The target was a copper acquisition factor BIM1-like domain-containing protein from Massarineae.

Target sequence: MLPGTITPLLALAGVASAHYRVLAPAWRANSLTTPGASQWVYPCANVTELSATNSSRTQWPLTGGSLKINGSHEYALTYVNLGLGTNVSDFDIPLLHDFNQTGAGVFCLKDAVRDALKKGFEANNVTEKDRDGLHATLQFVQISHGGGALYNCADITFSSSAQLLADDQCQNATGVGGEFLHSSAVAQGGHDHGNSGGNGQSAASALKGSSMAAVVAGGLSAWLLV

Starting binder sequence: MTYKELLDKLITKQIKMQPGSSELVLAEPLDSKEAIEAMKKAVKEWEEEFGEKYGLKVDEEDVDVILDEENKNDPYKYILRIKLKKL

Structure prediction before any mutation:
Amino acid sequence: MLPGTITPLLALAGVASAHYRVLAPAWRANSLTTPGASQWVYPCANVTELSATNSSRTQWPLTGGSLKINGSHEYALTYVNLGLGTNVSDFDIPLLHDFNQTGAGVFCLKDAVRDALKKGFEANNVTEKDRDGLHATLQFVQISHGGGALYNCADITFSSSAQLLADDQCQNATGVGGEFLHSSAVAQGGHDHGNSGGNGQSAASALKGSSMAAVVAGGLSAWLLV
Amino acid sequence: MTYKELLDKLITKQIKMQPGSSELVLAEPLDSKEAIEAMKKAVKEWEEEFGEKYGLKVDEEDVDVILDEENKNDPYKYILRIKLKKL
Repeated sequence: MLPGTITPLLALAGVASAHYRVLAPAWRANSLTTPGASQWVYPCANVTELSATNSSRTQWPLTGGSLKINGSHEYALTYVNLGLGTNVSDFDIPLLHDFNQTGAGVFCLKDAVRDALKKGFEANNVTEKDRDGLHATLQFVQISHGGGALYNCADITFSSSAQLLADDQCQNATGVGGEFLHSSAVAQGGHDHGNSGGNGQSAASALKGSSMAAVVAGGLSAWLLV
Repeated sequence: MTYKELLDKLITKQIKMQPGSSELVLAEPLDSKEAIEAMKKAVKEWEEEFGEKYGLKVDEEDVDVILDEENKNDPYKYILRIKLKKL
């Protein structure tokens, strides 16, 4: 008997996980109820990819679609990564990174991935003529306070006829918002319809304006990554 | 795939996703106490071989076991949480 393991019960009671739901594009399946699924399991919660011809695949704009997530934790760093094709196991195209969701509930980013997707297509030599009908998978990752990454995936097909969510379908719940950390290029997405989605430039300006000594990037990063 | 190979894959993916981070937290679902001990051993082996390469360390107090109280449908009984800190 080891006293150092007081009881797994006490150690187990202290950490709440920030499980979440992907509302748009629709996740490939409900990872909270699908047998064998676990959001802890890299890369896609152990949920099988939809076939290329499955009508449940979301049609996504060629310039990138809207992102809608129901997050259950007060704070969660949010990432969305893209893998092109089918049978996707690698998600090397970052579409959203360092977005800190604040407040538990639904948030929606109407047009946050446009520039990142353009760069991803260019880096992968995907020309404009090749985008319509292209299959891909989005990997959503939320990292909550004190916890590791939780994964969900949504399978999409790029379509010239697909559109962003309408404004009335892309609203933040009361008290829910977020901000981009480190003034990333994707901070512009927070201007679309994220409401309290942080303007990365404003956040960086506030830190810079309030204290030059407090602009120690390491300290701020530590707050949000732990 | 060995647990050490799995760890290397997961850690390097997370480094790429969070390149400015001074700390990374990995959470690996496991279904037995035997798997927990094997993974803990793999963490030590990973750190010995690759820790300096990536500028990361794992102290013994930064490895613990948690349960997911939120999702009762999850098939895994244990989650090994591993905190990697910058050297």

All structures and binding effects described here are model predictions, and experiments might show something different.

## Mutant 1: Leu10Gln

Leu10, in the binder's first helix, rested against the target's Tyr42. Changing it to glutamine was predicted to destabilize the complex severely. No reliable binding mode emerged. In this sequence context, a polar amide may have been a poor substitute for leucine against the aromatic ring.

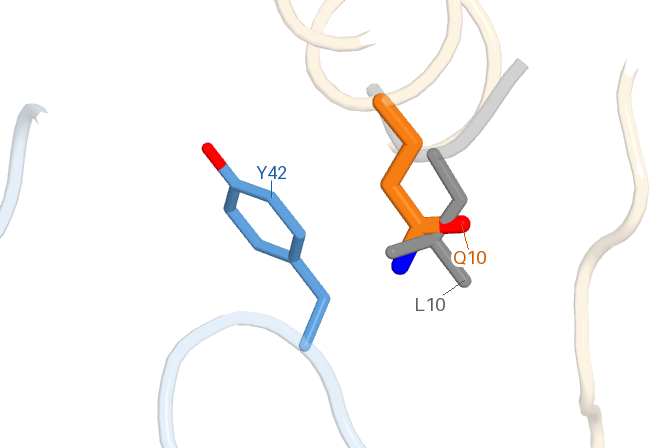
Leu10Gln beside target Tyr42, with the old side chain in gray, the new one in orange and target residues in blue. Here and below, any dashes link polar atoms that lie close in one sampled model; the text counts only contacts that most of the models share.

## Mutant 2: Glu23Val

Glu23, in the binder's first strand, only grazed target Val226. With valine there, the binder was far less likely to bind, by the model. It could not be placed with confidence, and so marginal an original contact did not explain the loss.

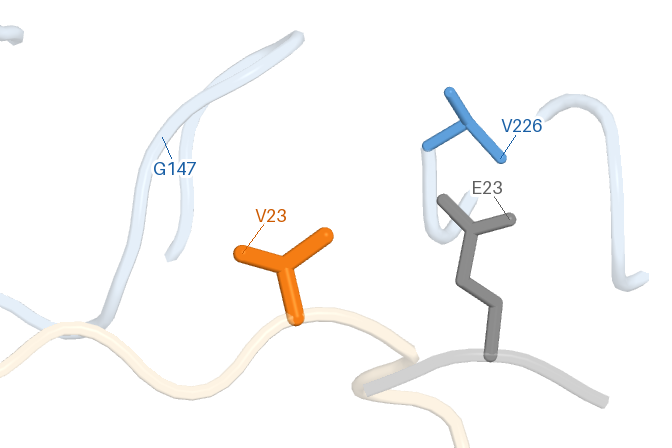
Glu23Val laid onto the parent's pose, near target Gly147 and Val226.

## Mutant 3: Lys13Ile

Lys13, in the first helix, lay against target Tyr42 and formed a salt bridge with target Asp90. Isoleucine was predicted to destabilize the complex greatly, and the binder had no dependable pose. A branched hydrocarbon offers neither charge nor hydrogen bonds, which probably suited this partly polar site badly.

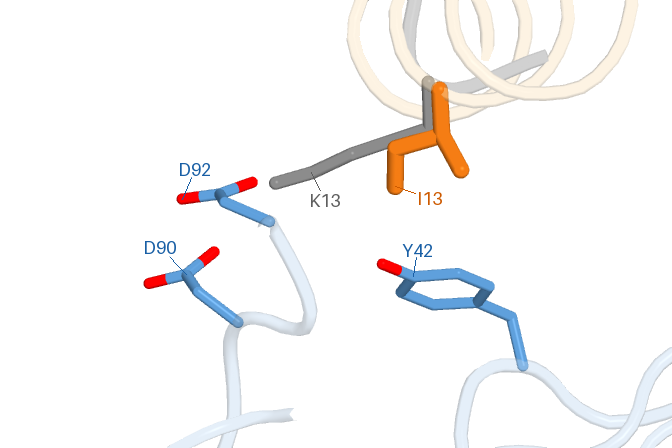
Lys13Ile laid onto the parent's pose, with target Tyr42, Asp90 and Asp92.

## Mutant 4: Gly20Glu

Gly20, in the loop after the first helix, brushed target Ser221. The glutamate mutant was more likely to bind, by the model, and became the parent sequence.

Glu20 hydrogen-bonded to target His97 and lay against His182, although it also approached the like-charged Asp98. As the binder shifted, its Ile66 and Leu67 met target Ala13 and Leu10, respectively, and its Glu70 gained a hydrogen bond to target His19. The benefit may have come from this repositioning as much as from the glutamate's own contacts.

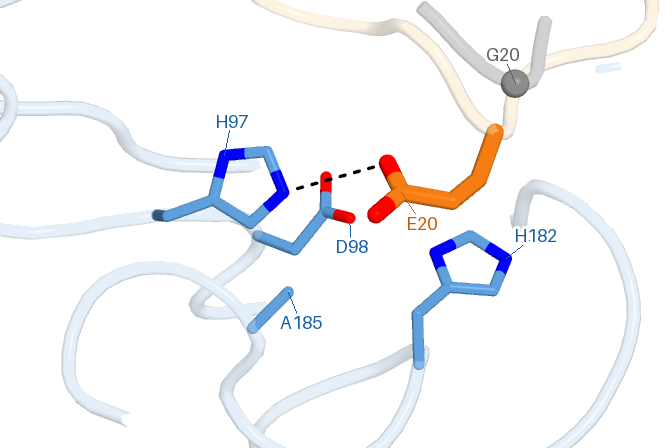
Gly20Glu with target His97, Asp98 and His182.

## Mutant 5: Gln18Tyr, Asn73Trp, Asp74Met

Three polar loop residues changed together. Gln18 had hydrogen-bonded to target Tyr79 and touched Trp223, while Asn73 and Asp74 had hydrogen-bonded to the target's Leu32 backbone and Ser38, respectively. The predicted result was a strong destabilization, with no trustworthy pose. Bulkier, more hydrophobic side chains may have disrupted these polar contacts, but no single change could be blamed.

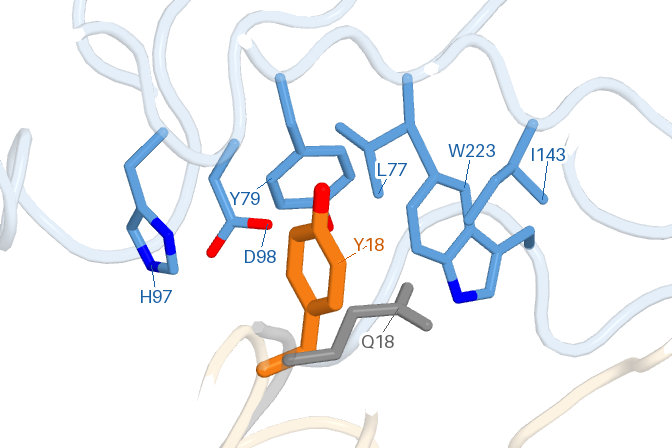
Gln18Tyr laid onto the parent's pose, with target Tyr79, Ile143 and Trp223.

## Mutant 6: Lys13Gln, Ala27Pro, Lys33Asp

Lys13 contacted target Tyr42 and Asp90, and Ala27, in the first strand, sat against target Trp40 and Gly148. Lys33, in the second helix, had no lasting target contact. By the model, this mutant was much less likely to bind.

In a shifted pose, Gln13 hydrogen-bonded to target Gln139 and binder Lys9 took over the Asp90 salt bridge. Pro27 kept Trp40 but lost Gly148, and binder Gln18 lost its hydrogen bond to Tyr79. Proline, which fits poorly in strands, was a plausible but unproven culprit.

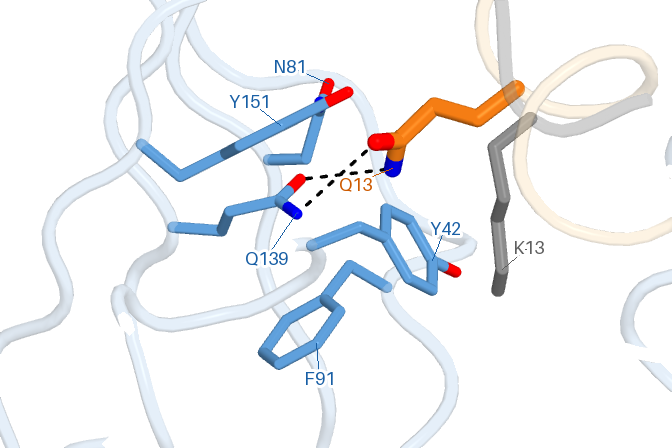
Lys13Gln with target Tyr42 and Gln139, the old binder laid onto the new pose.

## Mutant 7: Gln18Met, Leu67Pro, Asn71Asp

Gln18 met target Tyr79 and Trp223, Leu67 in the second strand touched target Leu10, and the loop residue Asn71 leaned on target Leu32. Together, the changes were predicted to destabilize the complex markedly.

Met18 packed against Tyr79 and Ile143 without a hydrogen bond, and Pro67 had no stable contact. Asp71 hydrogen-bonded to target His19, Ser38 and Trp40, but binder Asp68 lost its bond to His19. Strain from proline or repulsion between the neighboring carboxylates may have outweighed the new bonds.

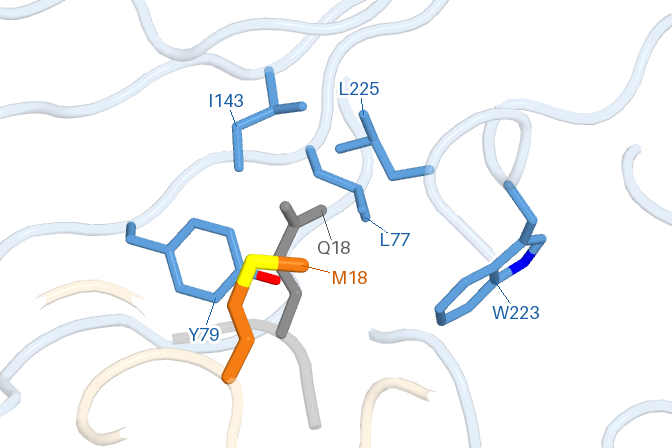
Gln18Met with target Leu77, Tyr79 and Ile143.

## Mutant 8: Glu20Gly, Glu28Gln, Leu67Ile

Glu20 engaged target His97 and His182, Leu67 touched target Leu10, and Glu28, in the first strand, had no regular partner. The mutant was about as likely to bind as its parent, by the model, and was not kept.

None of the new residues held a steady contact, although binder Pro29 settled against target Val41. Either the contacts of Glu20 mattered little or the other changes compensated.

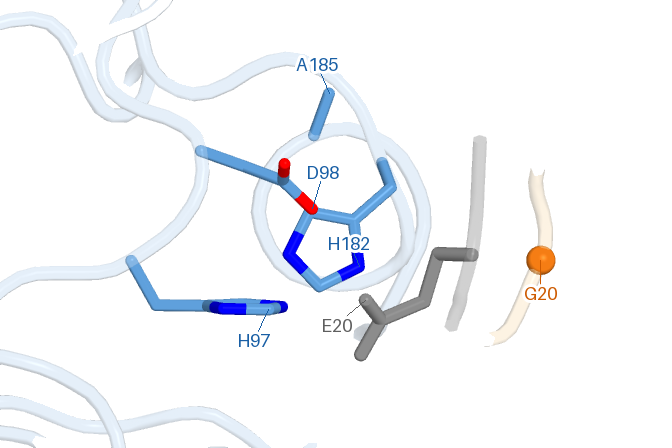
Glu20Gly with target His97, Asp98 and His182.

## Mutant 9: Asp68Phe

Asp68, in the loop after the second strand, hydrogen-bonded to target His19 and Trp40 and also lay against Trp40. Phenylalanine made the binder far less likely to bind, by the model.

The ring touched His19, and binder Ile66 and Leu67 lost their target contacts as the pose moved. The site probably favored a compact polar group able to accept a hydrogen bond from the tryptophan's indole NH.

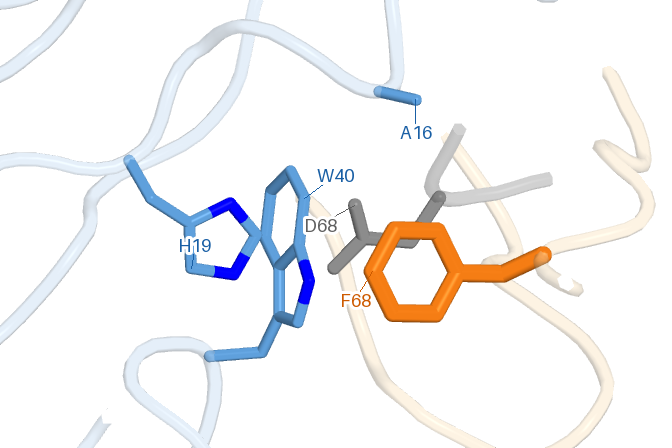
Asp68Phe with target His19 and Trp40, the old binder laid onto the new pose.

## Mutant 10: Leu10Gln, Lys13Gln, Asp68Asn

Leu10 and Lys13 both touched target Tyr42, Lys13 also paired with Asp90, and Asp68 hydrogen-bonded to His19 and Trp40. This combination was predicted to stabilize the complex, and it became the parent sequence.

Gln10 still lay against Tyr42, now joined by binder Leu6. Gln13 hydrogen-bonded to target Gln139, and Asn68 kept the bond to Trp40. Binder Glu70 gained a bond to the target's Ala18 backbone and Glu20 left the like-charged Asp98, while Gln18 lost Tyr79. Leu10Gln had fared badly alone in the starting sequence, and Lys13Gln had belonged to a poor mutant, so the gain probably depended on context. No one change could take the credit.

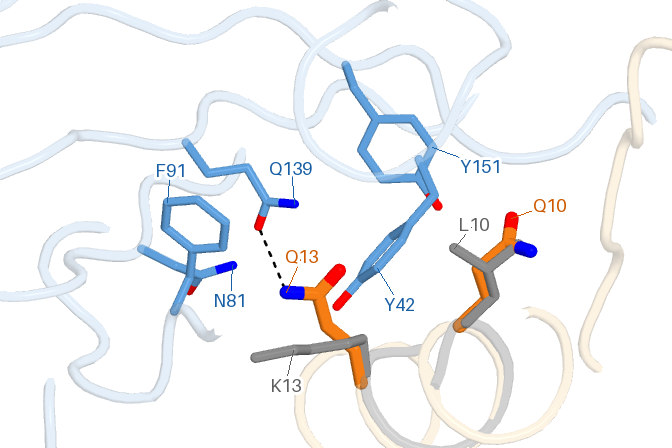
Leu10Gln and Lys13Gln with target Tyr42 and Gln139, the old binder laid onto the new pose.

## Mutant 11: Leu6Ala, Asn68Phe, Asn73Val

Leu6, in the first helix, packed against target Tyr42, and Asn68 hydrogen-bonded to Trp40. Asn73 bonded to the target's Leu32 backbone and touched Thr33. The model rated the mutant less likely to bind.

Ala6 hardly reached Tyr42, Val73 only skimmed Leu32, and Phe68 lay on Trp40 without a hydrogen bond. Binder Glu70 also lost its bonds to target Ala18 and His19. Reduced packing and lost polar contacts could both have contributed.

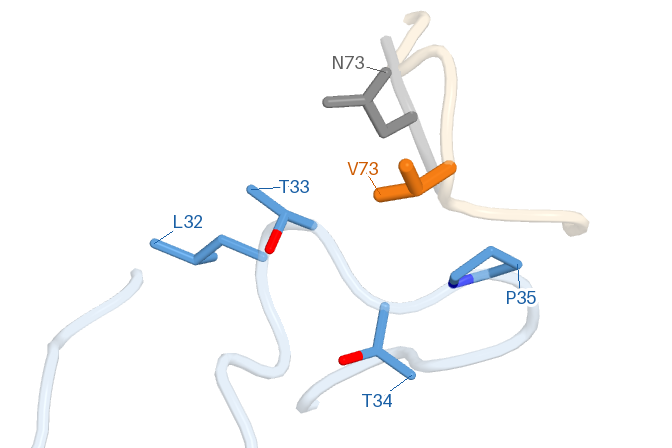
Asn73Val with target Leu32 and Thr33, the old binder laid onto the new pose.

## Mutant 12: Lys16Arg

Lys16, late in the first helix, formed a salt bridge with target Asp92. Arginine left the predicted stability essentially unchanged and was not adopted. It preserved the bridge, suggesting that either cation could serve, although binder Glu70 lost its bond to the target's Ala18 backbone.

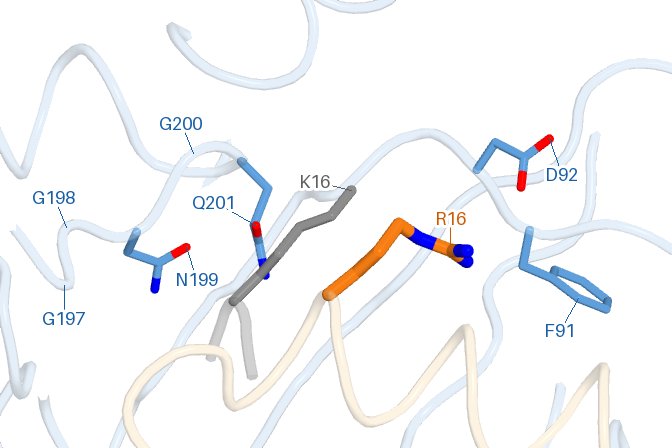
Lys16Arg with target Phe91 and Asp92.

## Mutant 13: Glu20Ala

In the current parent sequence, Glu20 no longer had a persistent target contact. The alanine mutant was about equally likely to bind, by the model, and the parent was retained. Ala20 found no partner either, so the carboxylate appeared dispensable here.

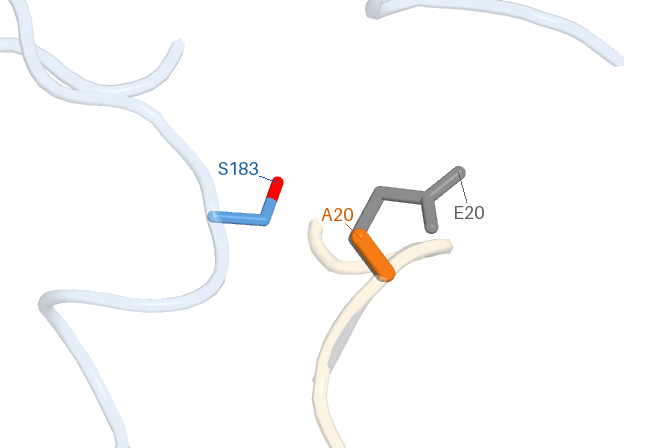
Glu20Ala near target Ser183, the old binder laid onto the new pose.

## Mutant 14: Glu20Tyr

The same unengaged glutamate was changed to tyrosine. This was predicted neither to stabilize nor to destabilize the complex appreciably, and it was not kept. Tyr20 reached target His182, but that contact apparently added little.

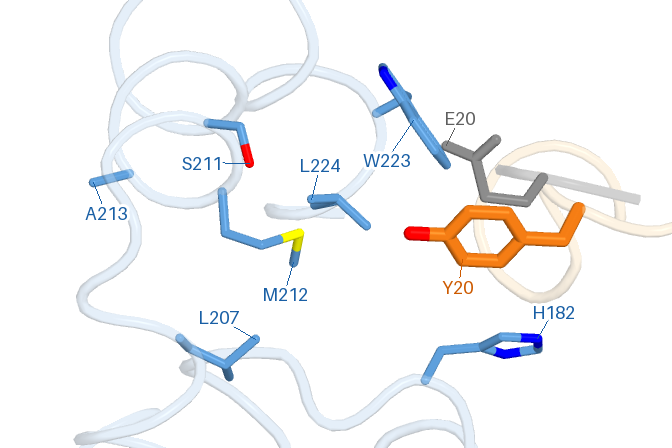
Glu20Tyr with target His182 and Trp223.

## Mutant 15: Lys16Thr

Threonine replaced Lys16, the salt-bridge partner of target Asp92. By the model, binding remained about as likely, and the parent stood. Thr16 lost the bridge and made only glancing contact with target His97 and Trp223. The ion pair was probably worth little, as is common when water competes for both charges.

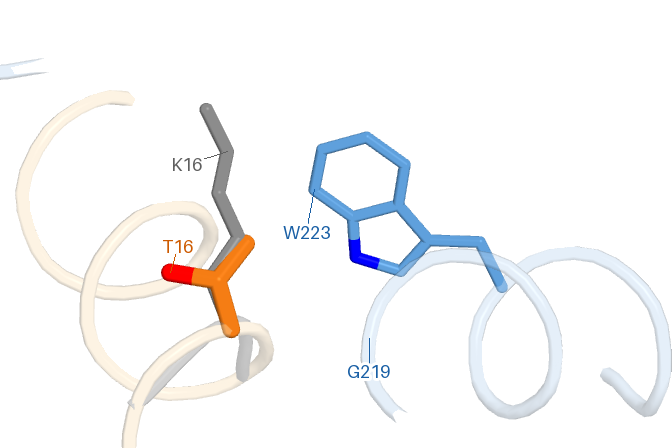
Lys16Thr with target Gly219 and Trp223, the old binder laid onto the new pose.

## Mutant 16: Asp74Lys

The loop residue Asp74 touched and hydrogen-bonded to target Ser38. Reversing its charge had little effect on predicted stability, and the change was not carried forward.

Lys74 hydrogen-bonded to the target backbone at Ser31, Leu32, Thr34 and Ala37, where carbonyl oxygens would suit its ammonium group. Binder Glu70 took over Ser38 but lost its Ala18 bond, and binder Asn71 let go of Leu32. One polar network seemed to have replaced another of similar value.

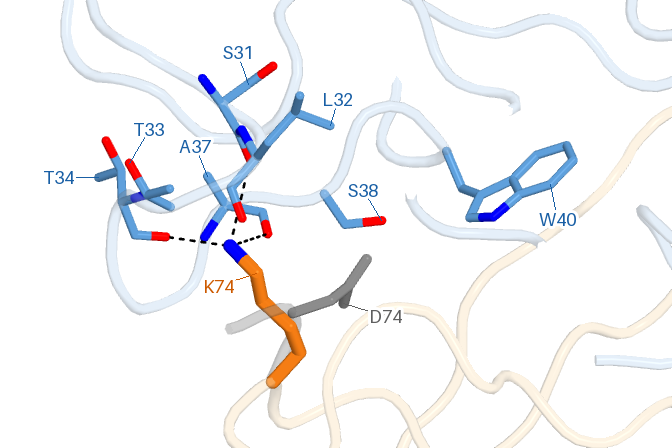
Asp74Lys with target Ser31, Leu32, Thr34, Ala37 and Ser38.

## Mutant 17: Gln10His, Glu20Asp, Asp74Tyr

Gln10 lay against target Tyr42, Glu20 had no fixed partner, and Asp74 bonded to target Ser38. These changes were predicted to destabilize the complex.

His10 kept Tyr42 and added a hydrogen bond to target Tyr151, while Asp20 stayed unengaged. Tyr74 rested on target Gly36 without the Ser38 bond, and binder Glu70 and Asn73 lost their bonds to the target backbone. Disruption of this loop may have outweighed the gains along the helix, though the changes were not separated.

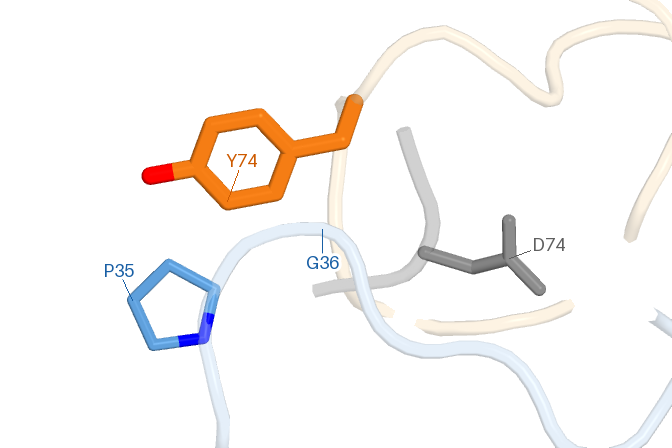
Asp74Tyr with target Pro35 and Gly36, the old binder laid onto the new pose.

## Mutant 18: Lys9Glu

Lys9, in the first helix, packed against target Tyr42 and formed a salt bridge with Asp90. The glutamate mutant was roughly as likely to bind, by the model, and was not adopted. Glu9 lost the bridge but still touched Tyr42, suggesting that packing mattered more than charge here.

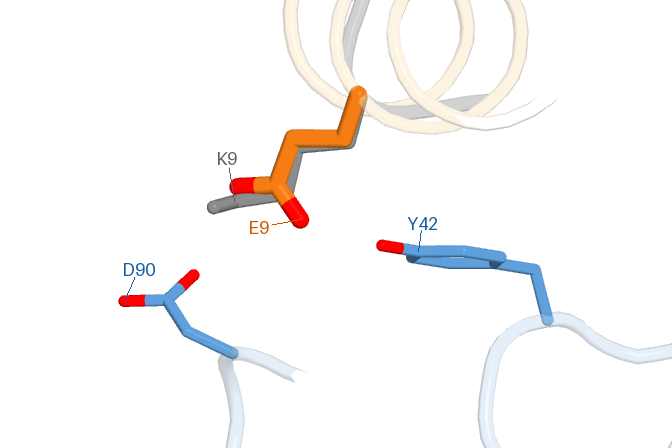
Lys9Glu with target Tyr42 and Asp90.

## What the target favors

The best design was mutant 10, which carried Leu10Gln, Lys13Gln, Gly20Glu and Asp68Asn. By the model, it was far more likely to bind than the starting binder, and its interface was predicted with confidence.

Final binder sequence: MTYKELLDKQITQQIKMQPESSELVLAEPLDSKEAIEAMKKAVKEWEEEFGEKYGLKVDEEDVDVILNEENKNDPYKYILRIKLKKL

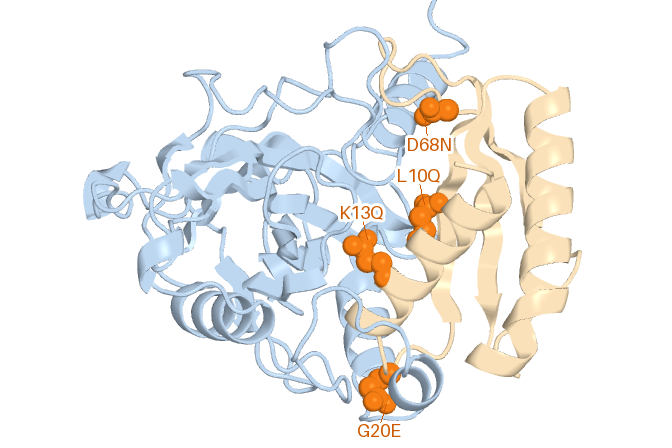
The final complex, with the target in pale blue, the binder in pale orange and side chains that differ from the start as orange spheres.

The predictions favored a first helix that covered target Tyr42 through Leu6, Lys9 and Gln10, with a polar residue at position 13, finally a glutamine bonded to target Gln139. Nonpolar contacts extended the interface: binder Met17 met target Tyr79 and Val141, Val25 met Gly147 and Gly148, and Ala27, Pro29 and Ile79 surrounded Trp40. Of these residues, only Ala27 was varied.

The binder loop from 68 to 74 was best served by hydrogen-bonding side chains: compact Asn68 for target Trp40, Glu70 for Ser17, Ala18 and His19, and Asn71 and Asn73 for the Leu32 backbone. Position 74 accepted aspartate or lysine. In the final background, position 20 was permissive, and the salt bridges at 9 and 16 were individually dispensable.

The predictions disfavored phenylalanine at 68, isoleucine at 13 and valine at 23. Less certainly, because the changes came in groups, they also argued against new prolines in the strands and hydrophobic or aromatic replacements at 18, 73 and 74.